User: The target is a thioredoxin family protein from a Thermoplasmatota archaeon: MSAEEKPQVSIDFIYSDTCPDCPPARKTVERVTEDMEDVEVNYHKPKDVPDMVTEYGITHVPTIIIDDEVSFVEQVNDKELKDRIEEKL
The starting binder is a nanobody: QVQLVESGGGLVQAGGSLRLSCAASGITSSINLNGWYRQAPGKERELVAGIYRLLDFSYYADSVKGRFTISRDNAKNTVYLQMNSLKPEDTAVYYCAAAAGYSTEMKYWGQGTQVTVSS

Co-folded model of the target and the binder:
Amino acid sequence: MSAEEKPQVSIDFIYSDTCPDCPPARKTVERVTEDMEDVEVNYHKPKDVPDMVTEYGITHVPTIIIDDEVSFVEQVNDKELKDRIEEKL
Amino acid sequence: QVQLVESGGGLVQAGGSLRLSCAASGITSSINLNGWYRQAPGKERELVAGIYRLLDFSYYADSVKGRFTISRDNAKNTVYLQMNSLKPEDTAVYYCAAAAGYSTEMKYWGQGTQVTVSS
């Protein structure tokens, strides 16, 4: 019987510089994950991750991907984000 | 509820240029992904280029990268394909296509415009 390490939750945040919904969504992600040591957040522009745009069918920003699943598009609040992350922990 | 009409096709010599236009009409505010596809006789339809309205991002098939440019004029609801350094293998019927909302599946298609590149 082997010990199981808890998996790290990975968040990919897709954004653009002209996106008006992106700054508030980013602040929500930063605020919610600030205390979560088991959560990694990566920020990407579409041009830097073309394969991700295609794989996840991304058409809108921001798009928040949690452990390979598109979880939020355009809007997110603290409670919804926290709950979804905790489902994956 | 969206109609797409291509124009700008024709006969051109190898090394030449053409600009295709795709004019959209109807309920166009929900169109967030546009594409150009082509189909040569006896071949499968293939992607040429795409452009995402909300992502500031365009993509191209390897065979046209560096020669073709997709662009968009939101005020005119028109998508363009600038085709430079044309080769005989670019000969095909060119179709514009669009996807609505959050979908990346092309739902609306034009009737096509013929591009013929002679050697």
Where do they meet?

Model: The site centres on the target loop G57, I58, T59, H60 and V61, with helix residues P46, K47, P50 and V53 nearby, along with S16, V73 and E74. The binder's CDR2 covers loop and helix through Y52, L54, L55 and F57. Its N32 in CDR1, and Y102 and T104 in CDR3, also meet the loop.

Numbering is sequential along each chain, with no antibody scheme. All structures and binding effects here are computed, not measured. Each mutant is built on and compared with the best binder so far, called the reference.

User: Could you estimate whether G101R strengthens, weakens or preserves binding?

Model: It weakens it greatly, by this estimate. Binder G101 only grazes target T59 and H60, and with arginine the binder has no reliable placement. There may be too little room for a long side chain.

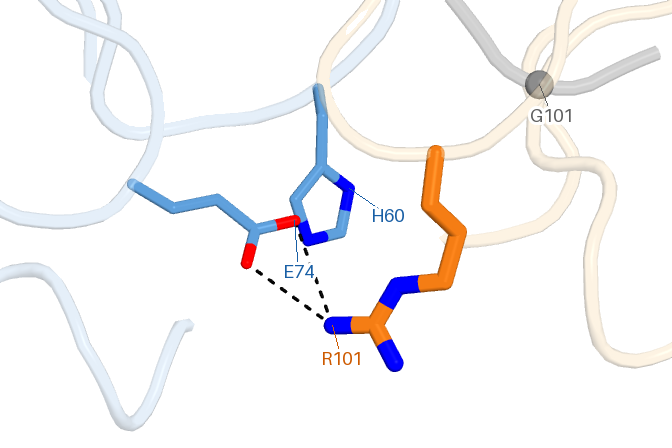
G101R near target H60 and E74, with the old residue in gray, the new in orange and the target's in blue. Here and below, any dashes link polar atoms that lie close in one sampled model; the discussion ignores those that don't recur across predictions.

User: Say we engineer Y102N into the binder. Gain, loss, or no real change?

Model: A large predicted loss. Binder Y102 lies against target H60 and hydrogen-bonds to E74. The mutant finds no convincing binding mode, plausibly because asparagine lacks both the ring and its reach.

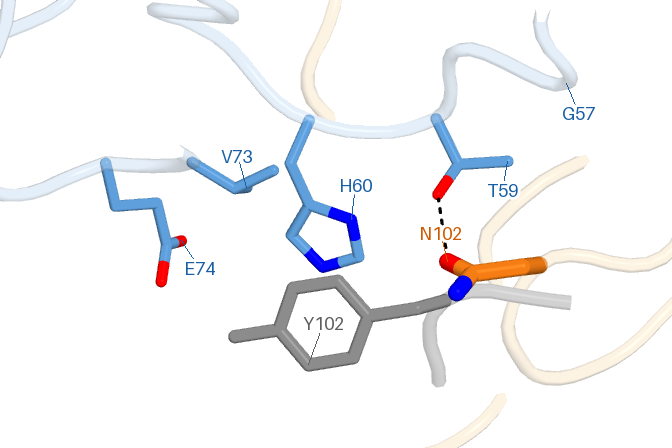
Y102N beside target T59, H60, V73 and E74.

User: State how N32D/Y52W alters the interaction.

Model: The predicted interaction is sharply diminished. In the reference, binder N32 hydrogen-bonds to target H60, and binder Y52 rests on target V53 and T59. The mutant's placement is uncertain, and either the new charge or the larger ring could be responsible.

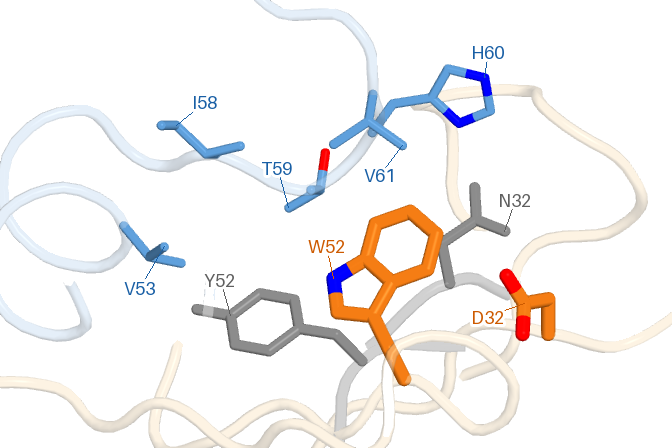
N32D/Y52W with target V53, T59 and H60.

User: Is N32S/Y52R/F57L/Y102G going to bind worse?

Model: Yes, it is expected to be far worse. Three binder rings disappear, including F57, which covers target P46, K47, P50 and V53. No dependable complex emerges. Lost aromatic surface is a likely cause, though the four replacements cannot be separated.

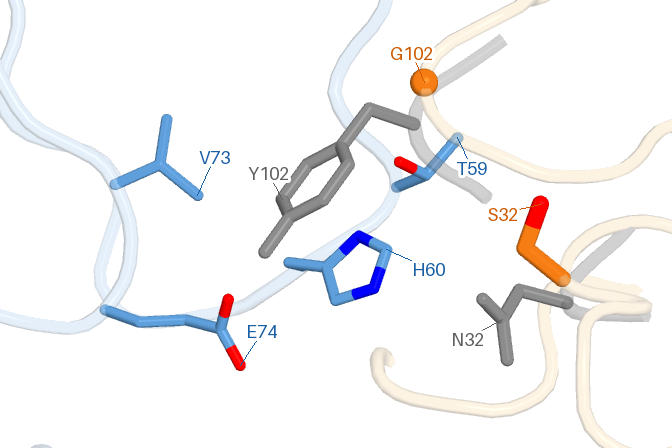
Y102G and N32S laid onto the reference pose, near target T59, H60 and E74.

User: Does L55I/E105K impair binding?

Model: No, predicted binding is about the same, so the starting binder stays the reference. Binder I55 keeps leucine's contacts with target P46, T59, H60 and V61 but loses I58, and binder position 105 has no lasting contact either way. Binder N32 gains a hydrogen bond to the target's T59 backbone, while binder Y52 leaves target V53 and binder D56 loses its hydrogen bond to target T18. These shifts may offset one another.

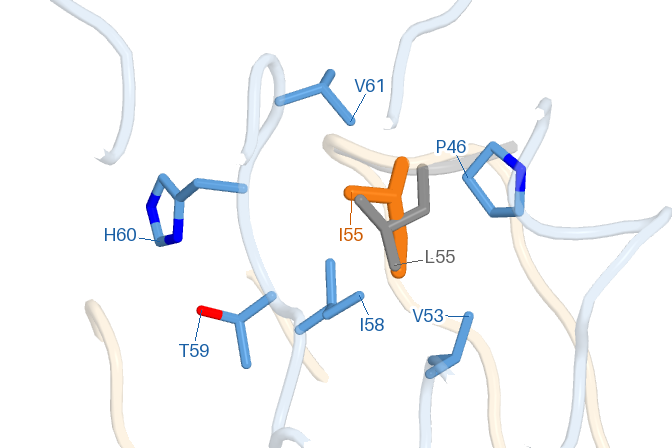
L55I among target P46, I58, T59, H60 and V61.

User: Judge Y52W alone: does binding drop?

Model: Yes, computed binding drops steeply. Where tyrosine fits against target V53 and T59, tryptophan leaves no trustworthy pose, perhaps because its double ring is too bulky. This replacement could account for the N32D/Y52W result, leaving the effect of N32D unknown.

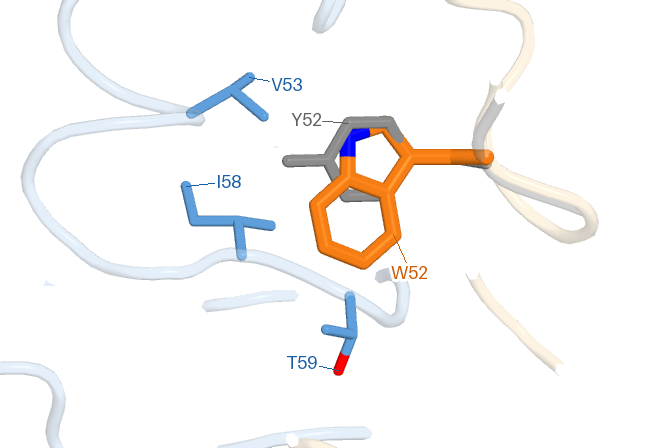
Y52W beside target V53, I58 and T59.

User: What is your best estimate for L55S/Y102L: stronger, weaker or preserved binding?

Model: Much weaker, by this estimate. Binder L55 spans target P46 and the loop from I58 to V61, while binder Y102 links target H60 and E74. The mutant cannot be placed reliably. Serine probably offers too little nonpolar surface, and leucine cannot supply tyrosine's hydrogen bond.

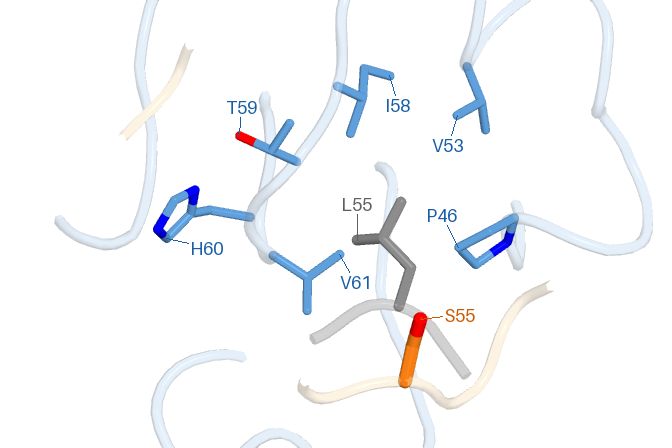
L55S laid onto the reference pose, among target P46, I58, H60 and V61.

User: Say we introduce L54F/L55I. Gain, loss, or no real change?

Model: A predicted gain, and this mutant becomes the reference. Binder F54 sits against target H60, as leucine does, while binder I55 holds target P46, H60 and V61 but gives up I58 and T59. Binder N32 now presses on target T59, and binder D56 loses its hydrogen bond to target T18. A flat ring may suit histidine better than leucine does, although F54 is not assessed alone.

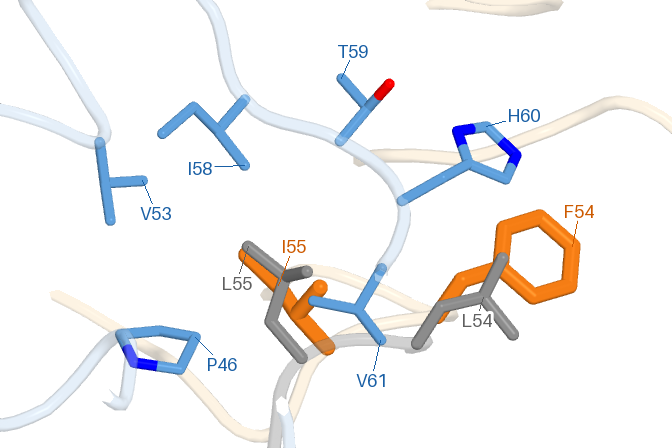
L54F/L55I with target P46, T59, H60 and V61.

User: How does F54N/T104S alter the interaction?

Model: The modelled interaction is greatly diminished. Binder N54 still touches target H60 and even hydrogen-bonds to it. Binder T104 rests on target G57, whereas serine only skims G57 and T59. The new bond apparently cannot make up for a lost ring and methyl group.

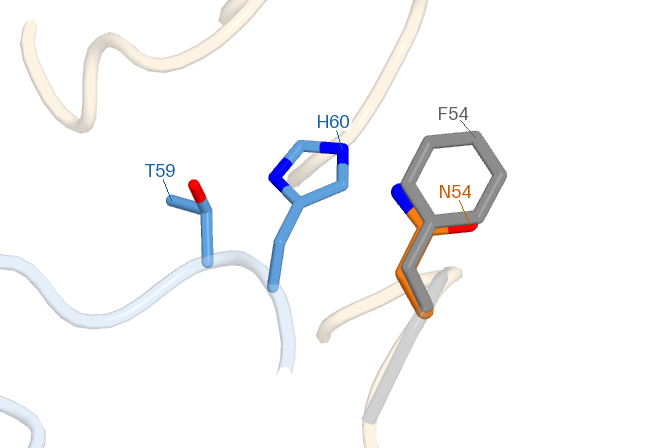
F54N beside target T59 and H60.

User: Is Y52D/F54L/D56L/G101A going to bind worse?

Model: Yes, far worse in the prediction, with no credible pose. The binder loses its rings against target V53, T59 and H60, as well as the salt bridge its D56 makes with target K47 in this reference. Alanine also adds bulk near the target loop. Any of these could contribute.

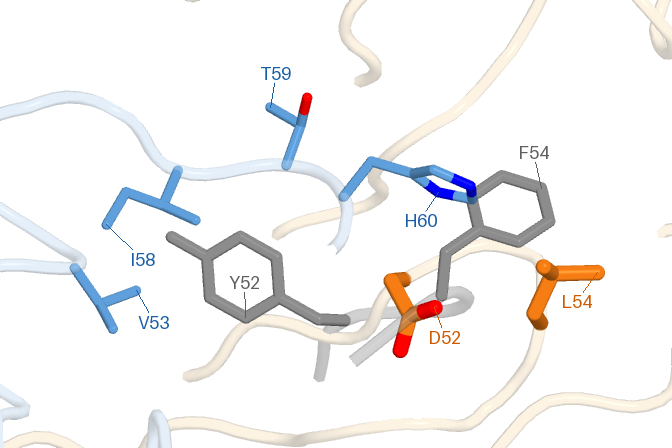
Y52D and F54L with target V53, T59 and H60.

User: Does N32S/R53S/F54E/I55L impair binding?

Model: Yes, predicted binding is impaired. Binder S32 only brushes target T59, which asparagine contacts fully, and binder position 53 has no steady partner before or after. Binder L55 regains target I58 and T59 but loses V61. Binder E54 stays against target H60, though it may be a poorer partner than a ring.

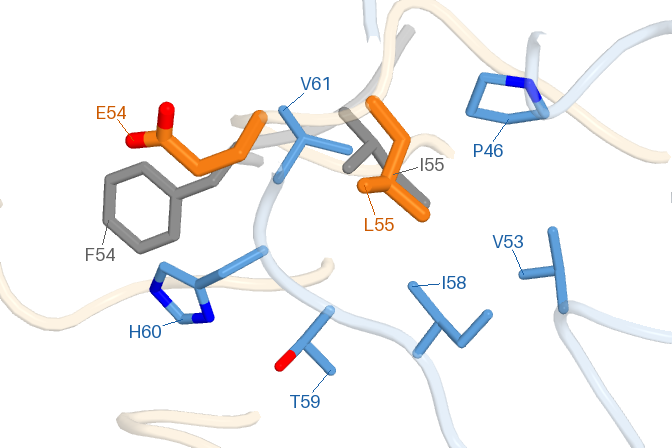
I55L and F54E among target P46, I58, T59 and H60.

User: Judge T104P: does binding drop?

Model: No, computed binding climbs, and T104P joins L54F/L55I in the reference. Proline keeps threonine's contact with target G57 and adds T59, while the backbone of binder Y102 gains a hydrogen bond to target T59. The rigid ring may hold CDR3 in a shape that matches the target loop.

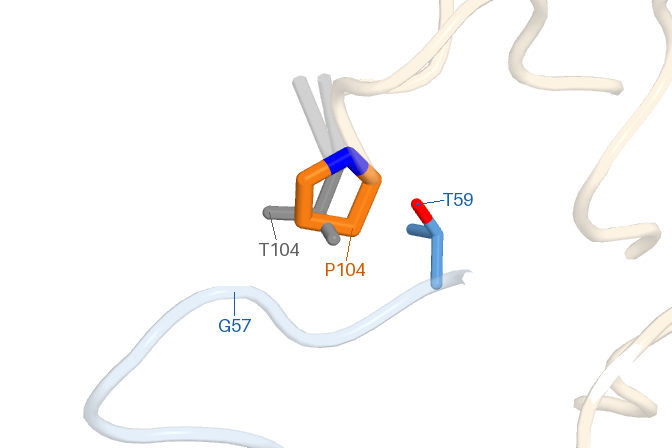
T104P beside target G57 and T59.

User: Could you estimate whether I55L/F57Y/A100V/K107A strengthens, weakens or preserves binding?

Model: It strengthens it, by this estimate, and all four replacements enter the reference. Binder L55 adds target I58 and T59 to isoleucine's contacts. Binder Y57 keeps target P46, K47 and P50 but not V53, and binder positions 100 and 107 remain without steady contacts. Target T59 loses its packing with binder Y52 and its hydrogen bond to the binder's Y102 backbone. Leucine's fuller coverage may help, but these mixed changes do not identify the cause.

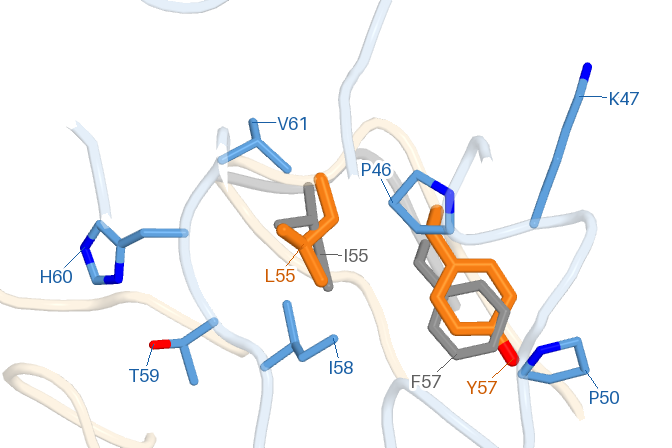
I55L and F57Y with target P46, K47, P50, I58 and T59.

User: Say we engineer in F54W/L55I/S103K/P104H. Gain, loss, or no real change?

Model: A large predicted loss. Binder W54 stays on target H60, binder I55 loses target T59, and binder position 103 still only grazes that threonine. Binder H104 hydrogen-bonds to the target backbone at G57 and I58 and, like binder Y57, gains target V53. Binder Y102 stops packing against target E74. The contacts do not readily explain so large a fall, though losing proline's rigidity might contribute.

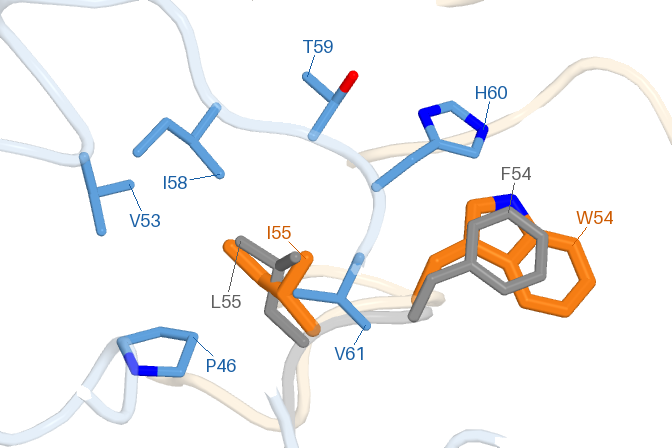
L55I and F54W among target P46, I58, T59 and H60.

User: State how L55M/Y102G alters the interaction.

Model: It is predicted to be severely diminished. Binder M55 keeps all of leucine's contacts and adds target V53. Binder G102 makes a backbone hydrogen bond to target T59 but forfeits tyrosine's hold on H60, V73 and E74. That loss probably dominates, even though binder Y52 regains target T59 and binder D56 hydrogen-bonds to target S16.

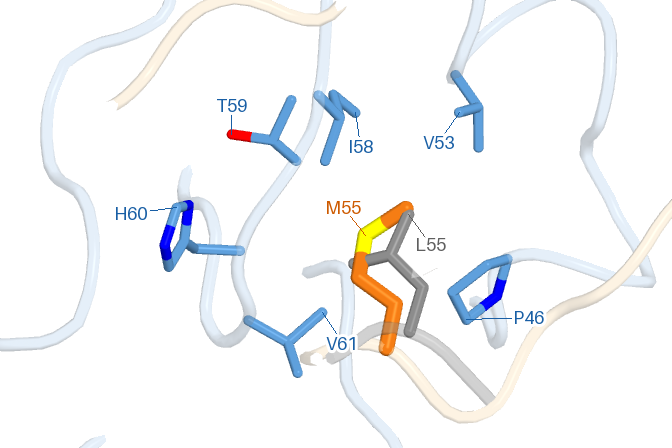
L55M among target P46, V53, I58 and V61.

User: Is F54K/P104T going to bind worse?

Model: Yes, much worse, as modelled. Binder K54 still lies on target H60, but as a flexible, charged chain, and binder T104 reaches target G57 without T59. Binder Y52 picks up target T59, while binder Y102 loses its packing on target E74. Giving up two rigid rings may loosen the fit around the loop.

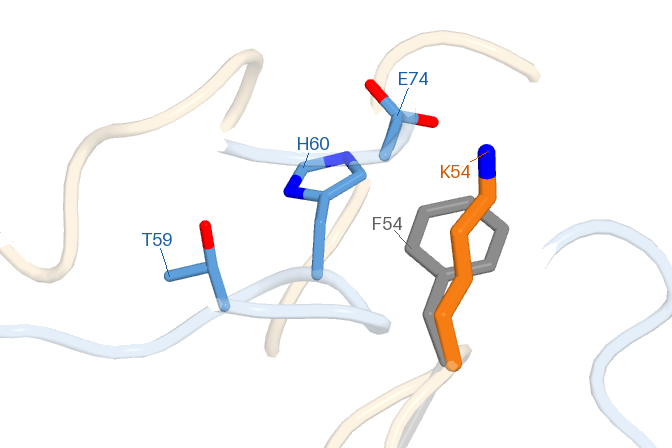
F54K near target T59, H60 and E74.

User: Does F54S/P104T impair binding?

Model: Yes, expected binding is heavily impaired. Binder S54 touches target H60 and hydrogen-bonds to the V61 backbone, but binder T104 leaves target G57 and hardly meets T59. Binder Y52 and Y102 shift as in the previous mutant. A new polar contact again seems insufficient, though the shared P104T obscures the cost at position 54.

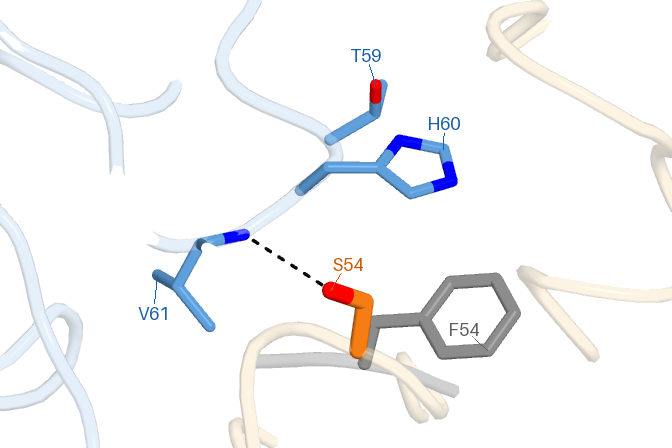
F54S beside target T59, H60 and V61.

User: Judge G101E/P104K: does binding drop?

Model: Yes, it drops sharply in the prediction. Binder E101, like glycine, scarcely reaches target T59 and H60. Binder K104 keeps target G57 and T59 and hydrogen-bonds to the V53 backbone, but binder Y102 loses its packing on target V73 and E74. Replacing both glycine and proline may reshape CDR3 and displace the tyrosine.

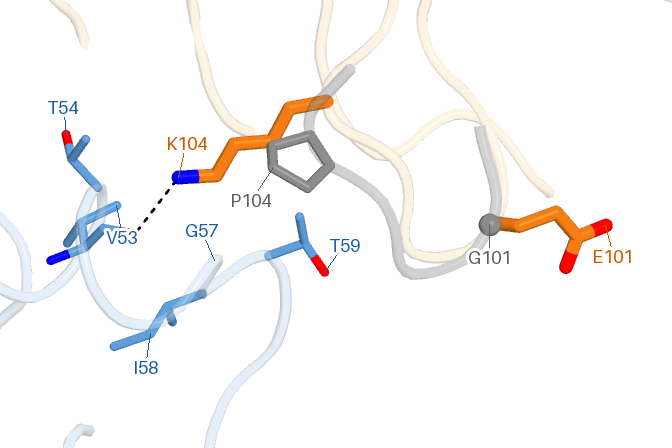
G101E/P104K with target V53, G57 and T59.

User: What is your best estimate for L55K/Y102H: stronger, weaker or preserved binding?

Model: Far weaker, by this estimate, with no well-defined complex. Lysine brings a charge where binder L55 meets nonpolar target P46, I58 and V61, and histidine may be too short to copy the hydrogen bond from binder Y102 to target E74. Either could be costly.

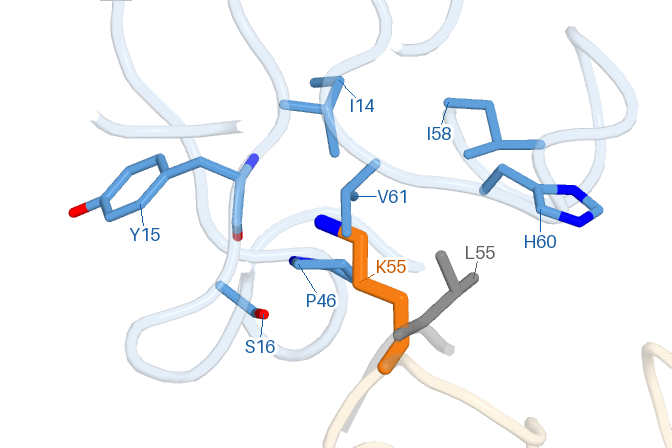
L55K laid onto the reference pose, near target P46, I58, H60 and V61.

User: Which binder is best overall, and what does this target want?

Model: The best carries L54F/F57Y/A100V/T104P/K107A, with position 55 back to leucine, and is predicted to bind far better than the start. Its sequence is: QVQLVESGGGLVQAGGSLRLSCAASGITSSINLNGWYRQAPGKERELVAGIYRFLDYSYYADSVKGRFTISRDNAKNTVYLQMNSLKPEDTAVYYCAAAVGYSPEMAYWGQGTQVTVSS

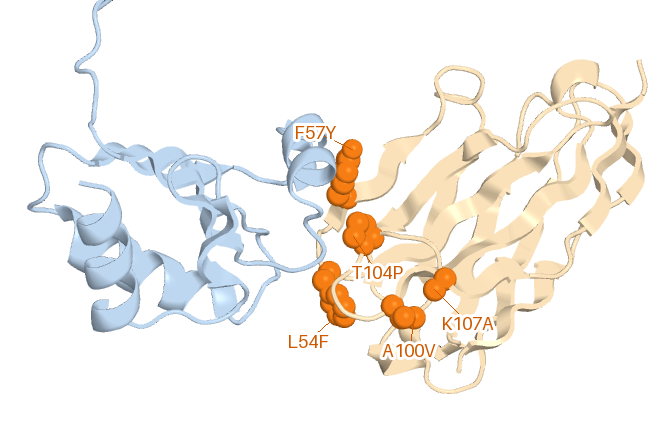
The whole final complex, with the target pale blue, the binder pale orange and side chains that differ from the start as orange spheres.

The predictions favor rings and nonpolar side chains around the target loop from G57 to V61. In the confidently modelled final interface, binder F54 and Y102 both meet target H60, and the tyrosine also covers target V73 and hydrogen-bonds to E74. Binder L55 bridges target P46 and the loop, with isoleucine tolerated in some combinations. Proline at binder 104, against target G57 and T59, is the only gain shown by a lone replacement. Binder N32 supports target T59, while binder Y52 and a phenylalanine or tyrosine at 57 cover the helical part of the site.

In the binder, the predictions disfavor tryptophan at 52, arginine at 101 and asparagine at 102, each on its own. Combined replacements also argue, less directly, against polar side chains at 54 or 55 and against giving up G101, Y102 or P104. Extra hydrogen bonds do not rescue predicted binding in mutants that lose the rings at 54, 102 or 104.